# Antibody substitutions against adenosylmethionine decarboxylase

The target is adenosylmethionine decarboxylase from Bacteroidota.

Target sequence: MQVISFTSALNPAPQSKVSFTEITRKGLHILSNFESDSADLLKQFESFKEFVDEQVAKLQLCKVGEAYHNFEGGGYTAVVCLAESHLSIHTWPDINYATFDVYLSNHSKDNSPKAEALYSAVLRYFNARVLYENLVDR

Starting antibody Fv, with heavy chain (HC) and light chain (LC) each numbered sequentially: VH: QVQLVQSGAEVKKPGSSVKVSCKASGYTSTLFAEHWVRQAPGQGLEWIGVIIPRLGINAYNQKFKGRATITADKSTSTAYMELSSLRSEDTAVYYCARYDIGFFGGQSFTTVWGQGTLVTVSS VL: QIQLTQSPSSLSASVGDRVTITCSASSSVNGFYWYQQKPGKAPKAWIYKDSLLASGVPSRFSGSGSGTDYTLTISSLQPEDFATYYCQQEHNKLYTFGGGTKVEIK

Folding the sequences together gives this model.
Amino acid sequence: MQVISFTSALNPAPQSKVSFTEITRKGLHILSNFESDSADLLKQFESFKEFVDEQVAKLQLCKVGEAYHNFEGGGYTAVVCLAESHLSIHTWPDINYATFDVYLSNHSKDNSPKAEALYSAVLRYFNARVLYENLVDR
Amino acid sequence: QVQLVQSGAEVKKPGSSVKVSCKASGYTSTLFAEHWVRQAPGQGLEWIGVIIPRLGINAYNQKFKGRATITADKSTSTAYMELSSLRSEDTAVYYCARYDIGFFGGQSFTTVWGQGTLVTVSS
Amino acid sequence: QIQLTQSPSSLSASVGDRVTITCSASSSVNGFYWYQQKPGKAPKAWIYKDSLLASGVPSRFSGSGSGTDYTLTISSLQPEDFATYYCQQEHNKLYTFGGGTKVEIK
């Protein structure tokens, strides 16, 4: 399967005299699908929310909004809006599975180490086994 | 309309193997669990194993480990259960059942069962 | 391996009766399910994720329980409810059925 590059789609006629690199400095987007035997942590979001709030504070990130929802019968979805961009998670406790992503903008400073740290902390929180992982500069 | 259609009844000798097929039609989901369950005459349901093809996961009832193999062919939308070293006590109706794992949050609201395949093991 | 003890193995009841079927697991389970089966037919999913009714299941059915002890209740038995009911547990992708409860006409 060929991966279509978005670089070609990102070359429209420029509307600014600022260099492409300065205004489009790529952030790090981490995409992950993983397993976890920690079914309790996959069933309800409340512990995860506390964990995320702690990590966001520890990493000196700024939360500006969030949505968390528990599904009847277990499992949850969440999006956390950060001044630097976002993270999201979706869980399937009945198959011990989750999808997670975090994207942090590098416009004003290099936030890639924070994205990696947050991701590593999430994997430890779930004691996760990674099934799919992609680190994308976008 | 989602349907699971299984292969036809089989008569087998002890020591041989059987491979039962389960073809899905009208089905487009790629995240599902497919279970195999059997029922001996006059008996209850017995779980054999599961495959989750998208995730590359199989799990088996310990009773059948080493004898049962569950596989899937995505290109034909067909799953298979092979049971080897057959004995007379393996005579049963074998069912496939598919659970949609669902989109958001792992919700599965619908299961579909195949019609069952009678496997008779006799000398 | 988690064992399920389903009780009773059979019962006789009349239309309109309240019926309760119990299922006990040897240790805590991650998920819990109920199936209905009529003679000569494949089982049907009836209750999933402990208490959620499968599509098309009448509201007279309910499931409850947590940890190791689970129940299926039919509040007012109807003629179409005479069947065998099976419980099933899931833990770490391993599944086990209970022995079944045959609900018969009195």

All structures and binding outcomes here are computed predictions, with no affinity measurements behind them.

## Candidate 1

The substitutions are HC G106H and LC L52Q. HC Gly106, in CDR-H3, has no stable target contact, while LC Leu52, in CDR-L2, rests against target Glu72.

The pair is predicted to weaken binding and is dropped. Neither new side chain can be placed reliably, so the cause is unclear.

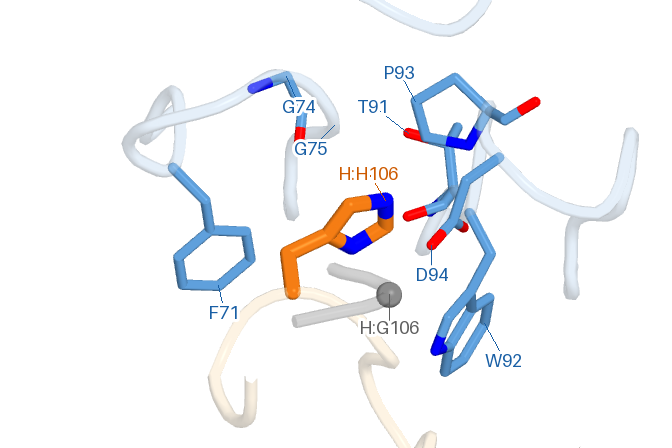
HC G106H near target Phe71, Trp92 and Asp94, with the old side chain gray, the new one orange and target residues blue. In every panel, a dashed line is a polar contact in that particular model; only those that persist from model to model count as bonds in the text.

## Candidate 2

LC G31F replaces a CDR-L1 glycine that makes no lasting target contact.

This substitution is predicted to strengthen binding greatly and is carried forward. LC Phe31 lies against target Lys43, Pro93 and Asp94, probably covering surface that glycine leaves bare. HC Leu31 also gains contact with target Trp92, and LC Lys49 with target Asp94.

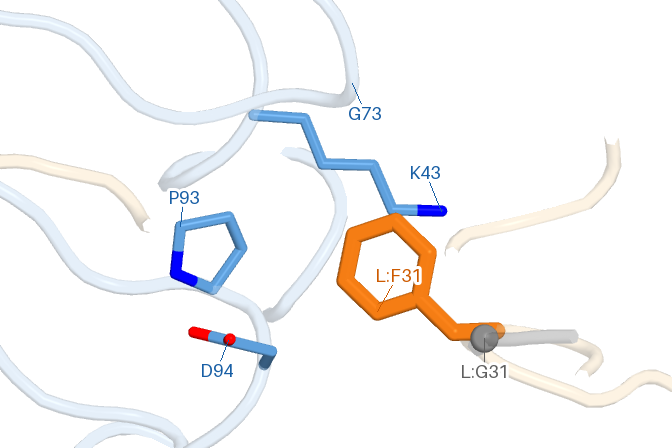
LC G31F beside target Lys43, Gly73, Pro93 and Asp94.

## Candidate 3

HC I101L is paired with LC F31P. HC Ile101, in CDR-H3, contacts target Trp92 and Ile95, and LC Phe31 covers target Lys43, Pro93 and Asp94.

Predicted binding weakens sharply, leaving candidate 2 the best design so far. The model gives neither new residue a dependable position. Losing the recently gained ring is a likely cause, though the substitutions are not separated.

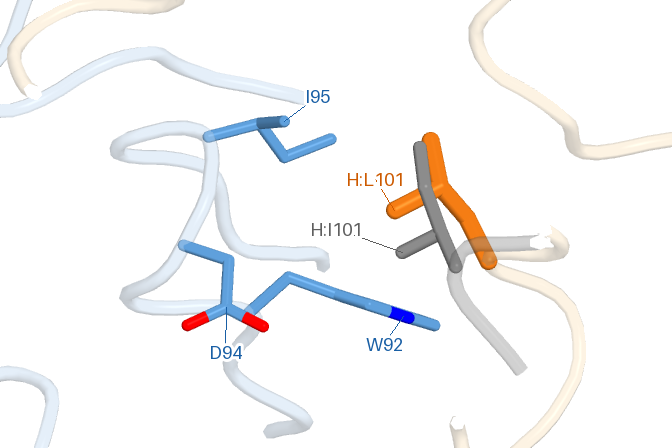
HC I101L beside target Trp92, Asp94 and Ile95.

## Candidate 4

HC G102S and HC Q107A both lie in CDR-H3. The glycine backbone hydrogen-bonds to target Trp92, and the glutamine grazes target Phe71.

Predicted binding is essentially unchanged, and candidate 2 stays. Neither replacement holds a target contact, which suggests that the lost interactions contribute little.

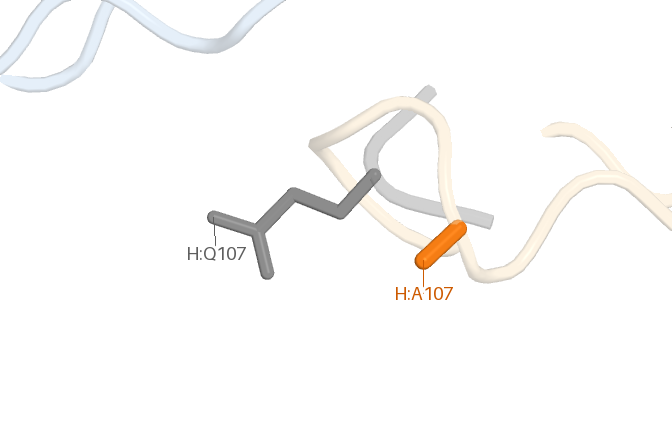
HC Q107A, with the old binder overlaid on the new pose and no target residue near enough to draw.

## Candidate 5

HC G105Y changes a CDR-H3 glycine that brushes target Phe71 and Trp92. LC F31S removes the ring lying on target Lys43, Pro93 and Asp94.

Together they are predicted to weaken binding greatly, and neither is kept. HC Tyr105 presses against target Phe71 and Trp92 and hydrogen-bonds to the Thr91 backbone, but LC Ser31 only skims target Asp94. HC Phe104 loses target His90 and Trp92, and LC Asn30 loses a hydrogen bond to target Lys43. These losses apparently outweigh anything the tyrosine adds.

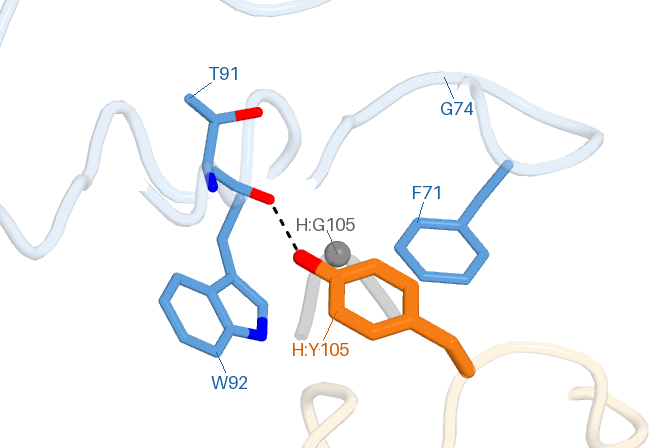
HC G105Y near target Phe71, Thr91 and Trp92, with the old binder overlaid on the new pose.

## Candidate 6

This candidate combines HC L31F, HC F103R, HC F109I and LC E90K. HC Leu31, in CDR-H1, contacts target Trp92, while neither CDR-H3 phenylalanine engages the target consistently. LC Glu90, in CDR-L3, lightly touches target Asp94 and Asn96.

The set is predicted to strengthen binding and becomes the best design so far. HC Phe31 spans target Trp92, Ile95 and Tyr97. LC Lys90 lies against target Asp94 and hydrogen-bonds to Asn96 and the Pro93 backbone. HC Arg103 grazes target Trp92, and HC Ile109 stays clear. Broader hydrophobic contact and a positive charge beside the aspartate may outweigh hydrogen bonds lost at HC Gly102 and LC Asn30, but no single substitution can be credited.

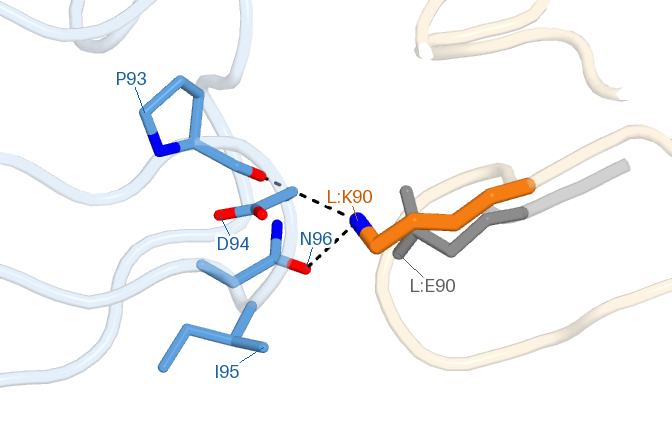
LC E90K beside target Pro93, Asp94, Ile95 and Asn96.

## Candidate 7

The substitutions are HC F104E, HC G105P, LC F32I and LC K93R. HC Phe104 contacts target Phe71, His90 and Trp92, HC Gly105 brushes target Phe71 and Glu72, and LC Phe32 has no stable target contact. LC Lys93, in CDR-L3, forms a salt bridge with target Glu35 but lies near the like-charged target Arg129.

Binding is predicted to weaken, so candidate 6 stands. HC Pro105 nestles among target residues including Phe71, Tyr76 and Trp92. LC Arg93 keeps the salt bridge and adds a hydrogen bond to the target Ile95 backbone, while LC Ile32 stays clear. However, HC Glu104 only grazes target Trp92, and HC Ile57 loses target Glu35. Trading a ring for a carboxylate beside aromatic residues may be the cost.

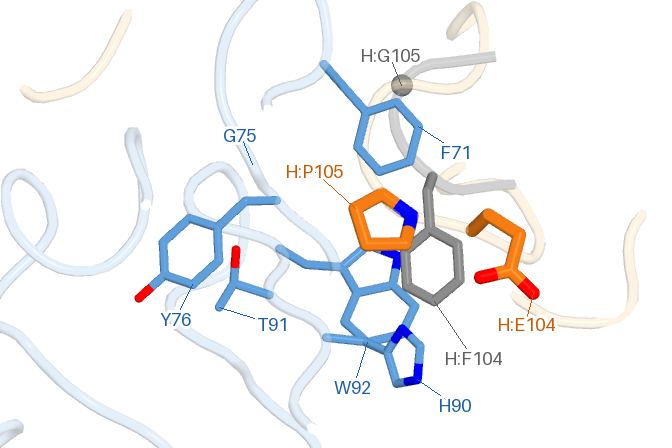
HC G105P and F104E near target Phe71, Tyr76, His90 and Trp92, with the old binder overlaid on the new pose.

## Candidate 8

HC G105V accompanies LC F31M, L52R and N92H. HC Gly105 skims target Phe71 and Glu72, and LC Phe31 covers target Lys43, Pro93 and Asp94. LC Leu52 and Asn92 contact target Glu72 and Asp37, respectively.

A large weakening of binding is predicted, and the set is discarded. LC Met31 keeps the ring's partners, LC Arg52 forms a salt bridge with target Glu72, and LC His92 hydrogen-bonds to the target Asp37 backbone. HC Val105 grazes target Phe71. These contacts do not explain the loss, although flexible methionine may fit less snugly than a rigid ring.

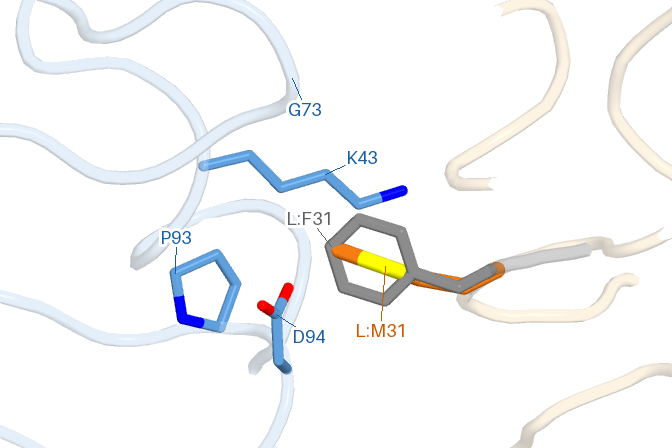
LC F31M beside target Lys43, Gly73, Pro93 and Asp94.

## Candidate 9

HC I101Y replaces the isoleucine on target Trp92 and Ile95, and LC L52N the leucine on target Glu72.

The pair is predicted to weaken binding relative to candidate 6 and is dropped. HC Tyr101 keeps its partners and hydrogen-bonds to target Asp94, while LC Asn52 only brushes target Glu72 and Gly73. CDR-H3 gains backbone hydrogen bonds, but HC Phe104 leaves target Phe71 and Trp92, and HC Ile57 leaves target Glu35. The added polar contacts seemingly fail to repay the lost packing.

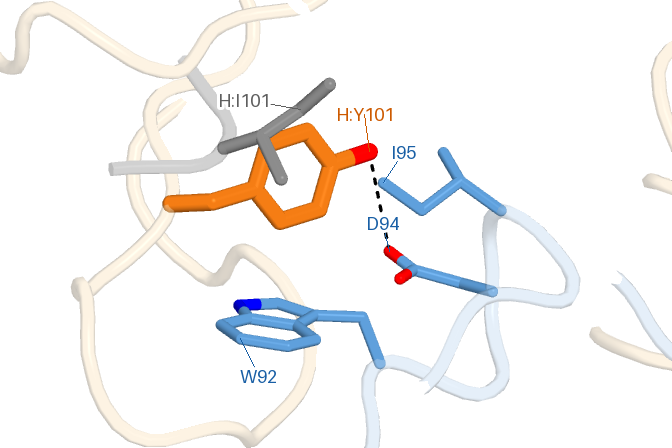
HC I101Y beside target Trp92, Asp94 and Ile95.

## Candidate 10

HC G105L comes with LC N30M, F31N and N92R. HC Gly105 brushes target Phe71 and Glu72. LC Asn30 contacts target Ala39 and, through a backbone hydrogen bond, target Lys43. LC Phe31 lies on target Lys43, Pro93 and Asp94, and LC Asn92 on target Asp37.

Modelled binding weakens greatly, and candidate 6 remains. LC Met30 adds contact with target Pro93, and LC Arg92 forms a salt bridge with target Asp37. Yet LC Asn31 scarcely reaches the target, HC Leu105 has no stable contact, HC Phe104 loses target Phe71 and His90, and LC Lys90 loses its bond to target Pro93. Reduced aromatic packing is a plausible cause.

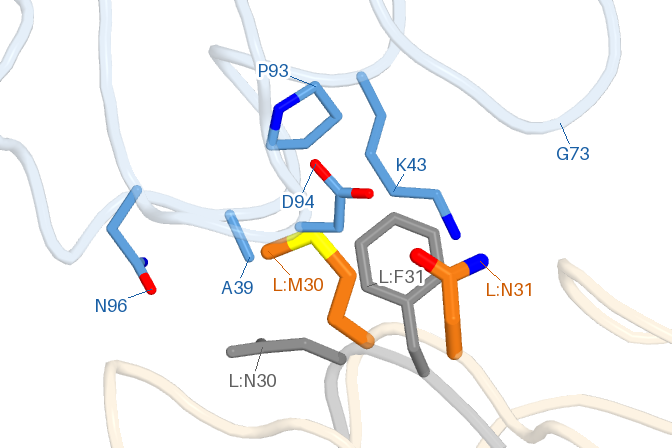
LC N30M and F31N near target Ala39, Lys43, Pro93 and Asp94.

## Candidate 11

LC N30D is paired with LC K93R. The asparagine contacts target Ala39 and Lys43, and the lysine pairs with target Glu35 close to target Arg129.

These substitutions are predicted to strengthen binding, giving a new best design so far. LC Asp30 keeps the same contacts, and its charge may suit target Lys43. LC Arg93 retains the salt bridge, lies along target Glu35, hydrogen-bonds to the target Ile95 backbone and no longer sits close to target Arg129. HC Gly102 regains its bond to target Trp92. Either substitution could be responsible; in candidate 7, other changes may have masked a benefit from the arginine.

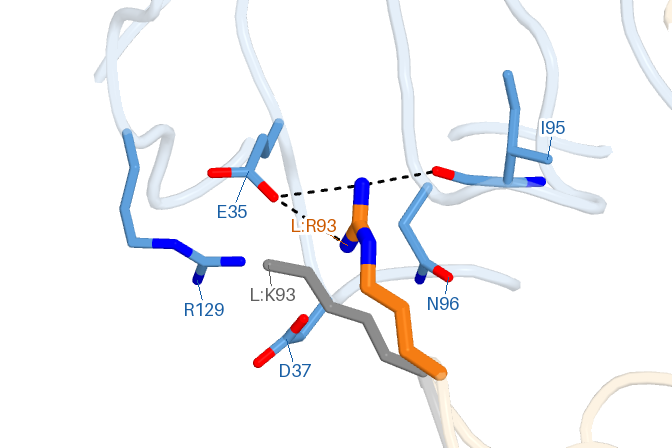
LC K93R near target Glu35, Ile95 and Arg129.

## Candidate 12

HC F31Y adds a hydroxyl to the ring on target Trp92, Ile95 and Tyr97. LC Y95F removes one from a CDR-L3 residue that grazes target Asp94.

The prediction is weaker binding, so neither is retained. Both residues lose stable target contact, although the HC Arg103 backbone gains a hydrogen bond to target Trp92. The largely hydrophobic patch may accommodate the new hydroxyl poorly.

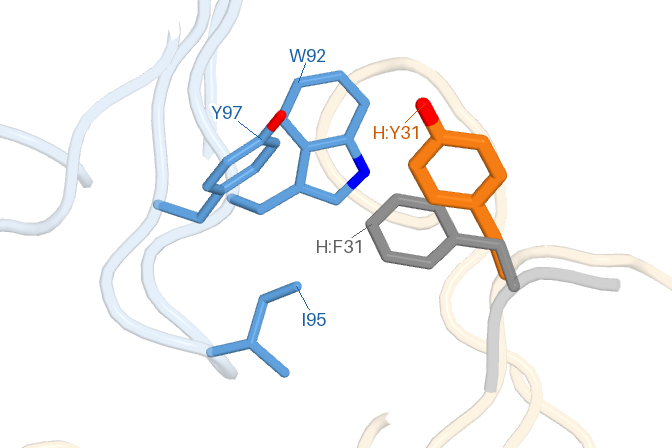
HC F31Y beside target Trp92, Ile95 and Tyr97.

## Candidate 13

CDR-H3 receives HC I101L, F104E, G105P and Q107G. HC Ile101 contacts target Trp92 and Ile95, and HC Phe104 target Phe71. HC Gly105 and Gln107 skim target Phe71 and Glu72, respectively.

Predicted binding stays about level, and candidate 11 is kept. HC Leu101 still contacts target Ile95 and makes a backbone hydrogen bond to target Trp92, while HC Gly102 loses its own. The other new residues hold no contact. This stretch therefore appears tolerant, which cautions against blaming HC F104E alone for candidate 7 and points toward LC F31P in candidate 3.

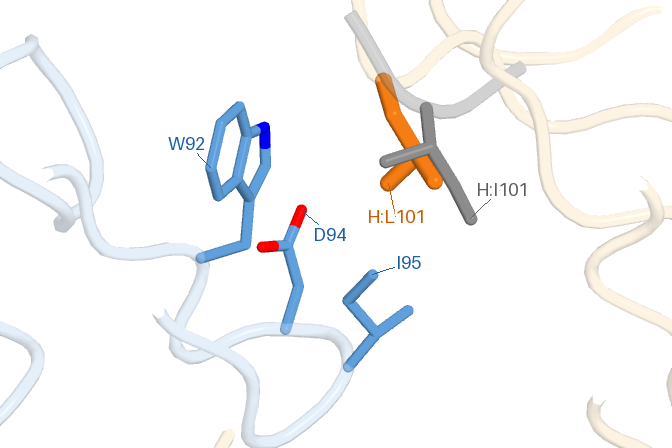
HC I101L near target Trp92, Asp94 and Ile95.

## Candidate 14

LC D30I and F31W alter neighboring CDR-L1 residues. The aspartate contacts target Ala39 and Lys43, and the phenylalanine target Lys43, Pro93 and Asp94.

The pair is predicted to weaken binding substantially and is discarded. LC Trp31 extends to target Gly73 and Gly74 and hydrogen-bonds to target Asp94, but LC Ile30 lacks the backbone bond to target Lys43. LC Lys49 and Leu52 lose their packing against target Asp94 and Glu72. The larger ring may displace its neighbors, and losing the negative charge may also matter.

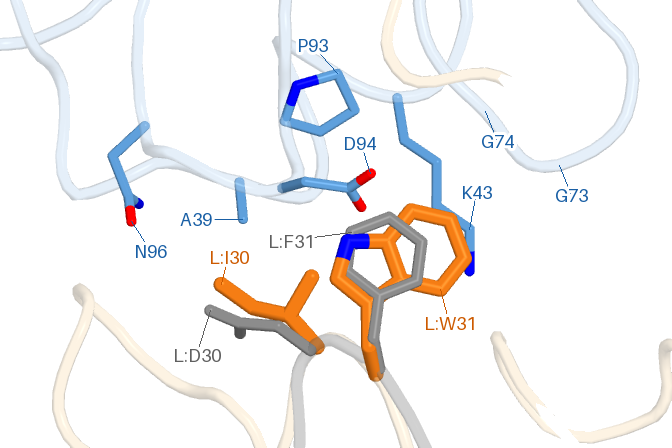
LC F31W and D30I near target Ala39, Lys43, Gly73, Pro93 and Asp94.

## Candidate 15

HC R103V joins LC F31Q, L52R and R93H. HC Arg103 grazes target Trp92, and LC Phe31 covers target Lys43, Pro93 and Asp94. LC Leu52 contacts target Glu72, and LC Arg93 target Glu35 and Ile95.

Binding is predicted to weaken against candidate 11. HC Val103 still grazes target Trp92, and LC Arg52 gains a salt bridge to target Glu72. LC Gln31 offers only a hydrogen bond to target Asp94, and LC His93 exchanges the target Glu35 salt bridge for a hydrogen bond. The lost ring and charge pair probably outweigh the gain.

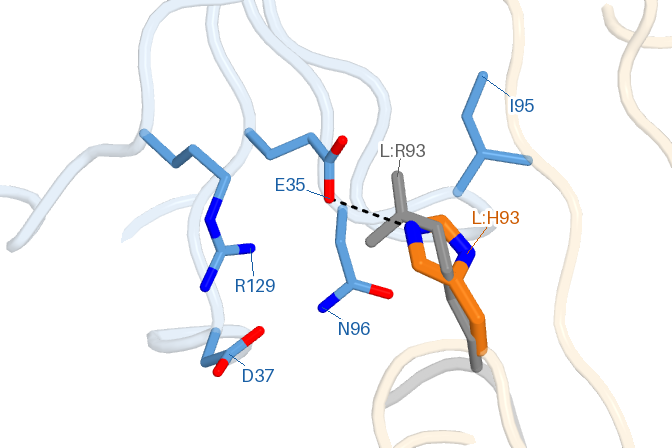
LC R93H near target Glu35, Ile95 and Arg129.

## The final design and what the predictions favor

Candidate 11 is the overall best and is predicted to bind far more strongly than the starting design. It carries HC L31F, F103R and F109I, with LC N30D, G31F, E90K and K93R.

Final sequences: VH: QVQLVQSGAEVKKPGSSVKVSCKASGYTSTFFAEHWVRQAPGQGLEWIGVIIPRLGINAYNQKFKGRATITADKSTSTAYMELSSLRSEDTAVYYCARYDIGRFGGQSITTVWGQGTLVTVSS VL: QIQLTQSPSSLSASVGDRVTITCSASSSVDFFYWYQQKPGKAPKAWIYKDSLLASGVPSRFSGSGSGTDYTLTISSLQPEDFATYYCQQKHNRLYTFGGGTKVEIK

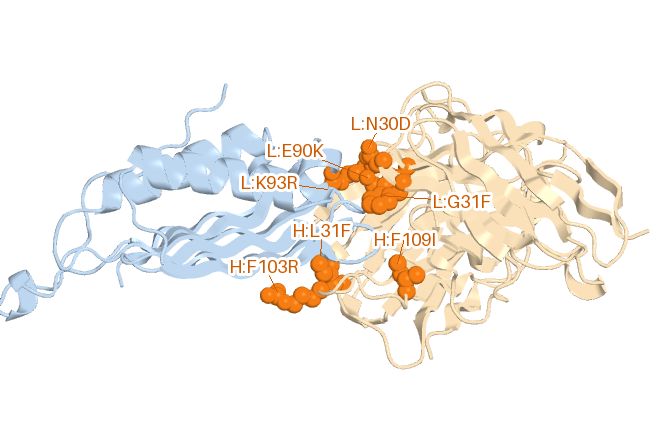
The final complex, with the target pale blue, the binder pale orange and side chains that differ from the start as orange spheres.

Most clearly, the predictions favor phenylalanine at LC position 31, against target Lys43, Pro93 and Asp94. It is the only substitution tested alone, and every candidate that replaces it has weaker predicted binding, though always alongside other changes.

With less certainty, they favor nonpolar side chains around target Trp92, Ile95 and Tyr97: phenylalanine at HC position 31 and an aliphatic residue at HC position 101. They also favor complementary charges, with LC Lys90 by target Asp94, LC Arg93 at target Glu35 and possibly LC Asp30 near target Lys43.

The predictions argue against tyrosine at HC position 31 or 101 and polar replacements for LC Leu52, although none is tested in isolation. Changes at HC positions 104 to 107 can be tolerated but appear in no improved candidate. Extra hydrogen bonds or salt bridges do not rescue predicted binding in any candidate that gives up LC Phe31.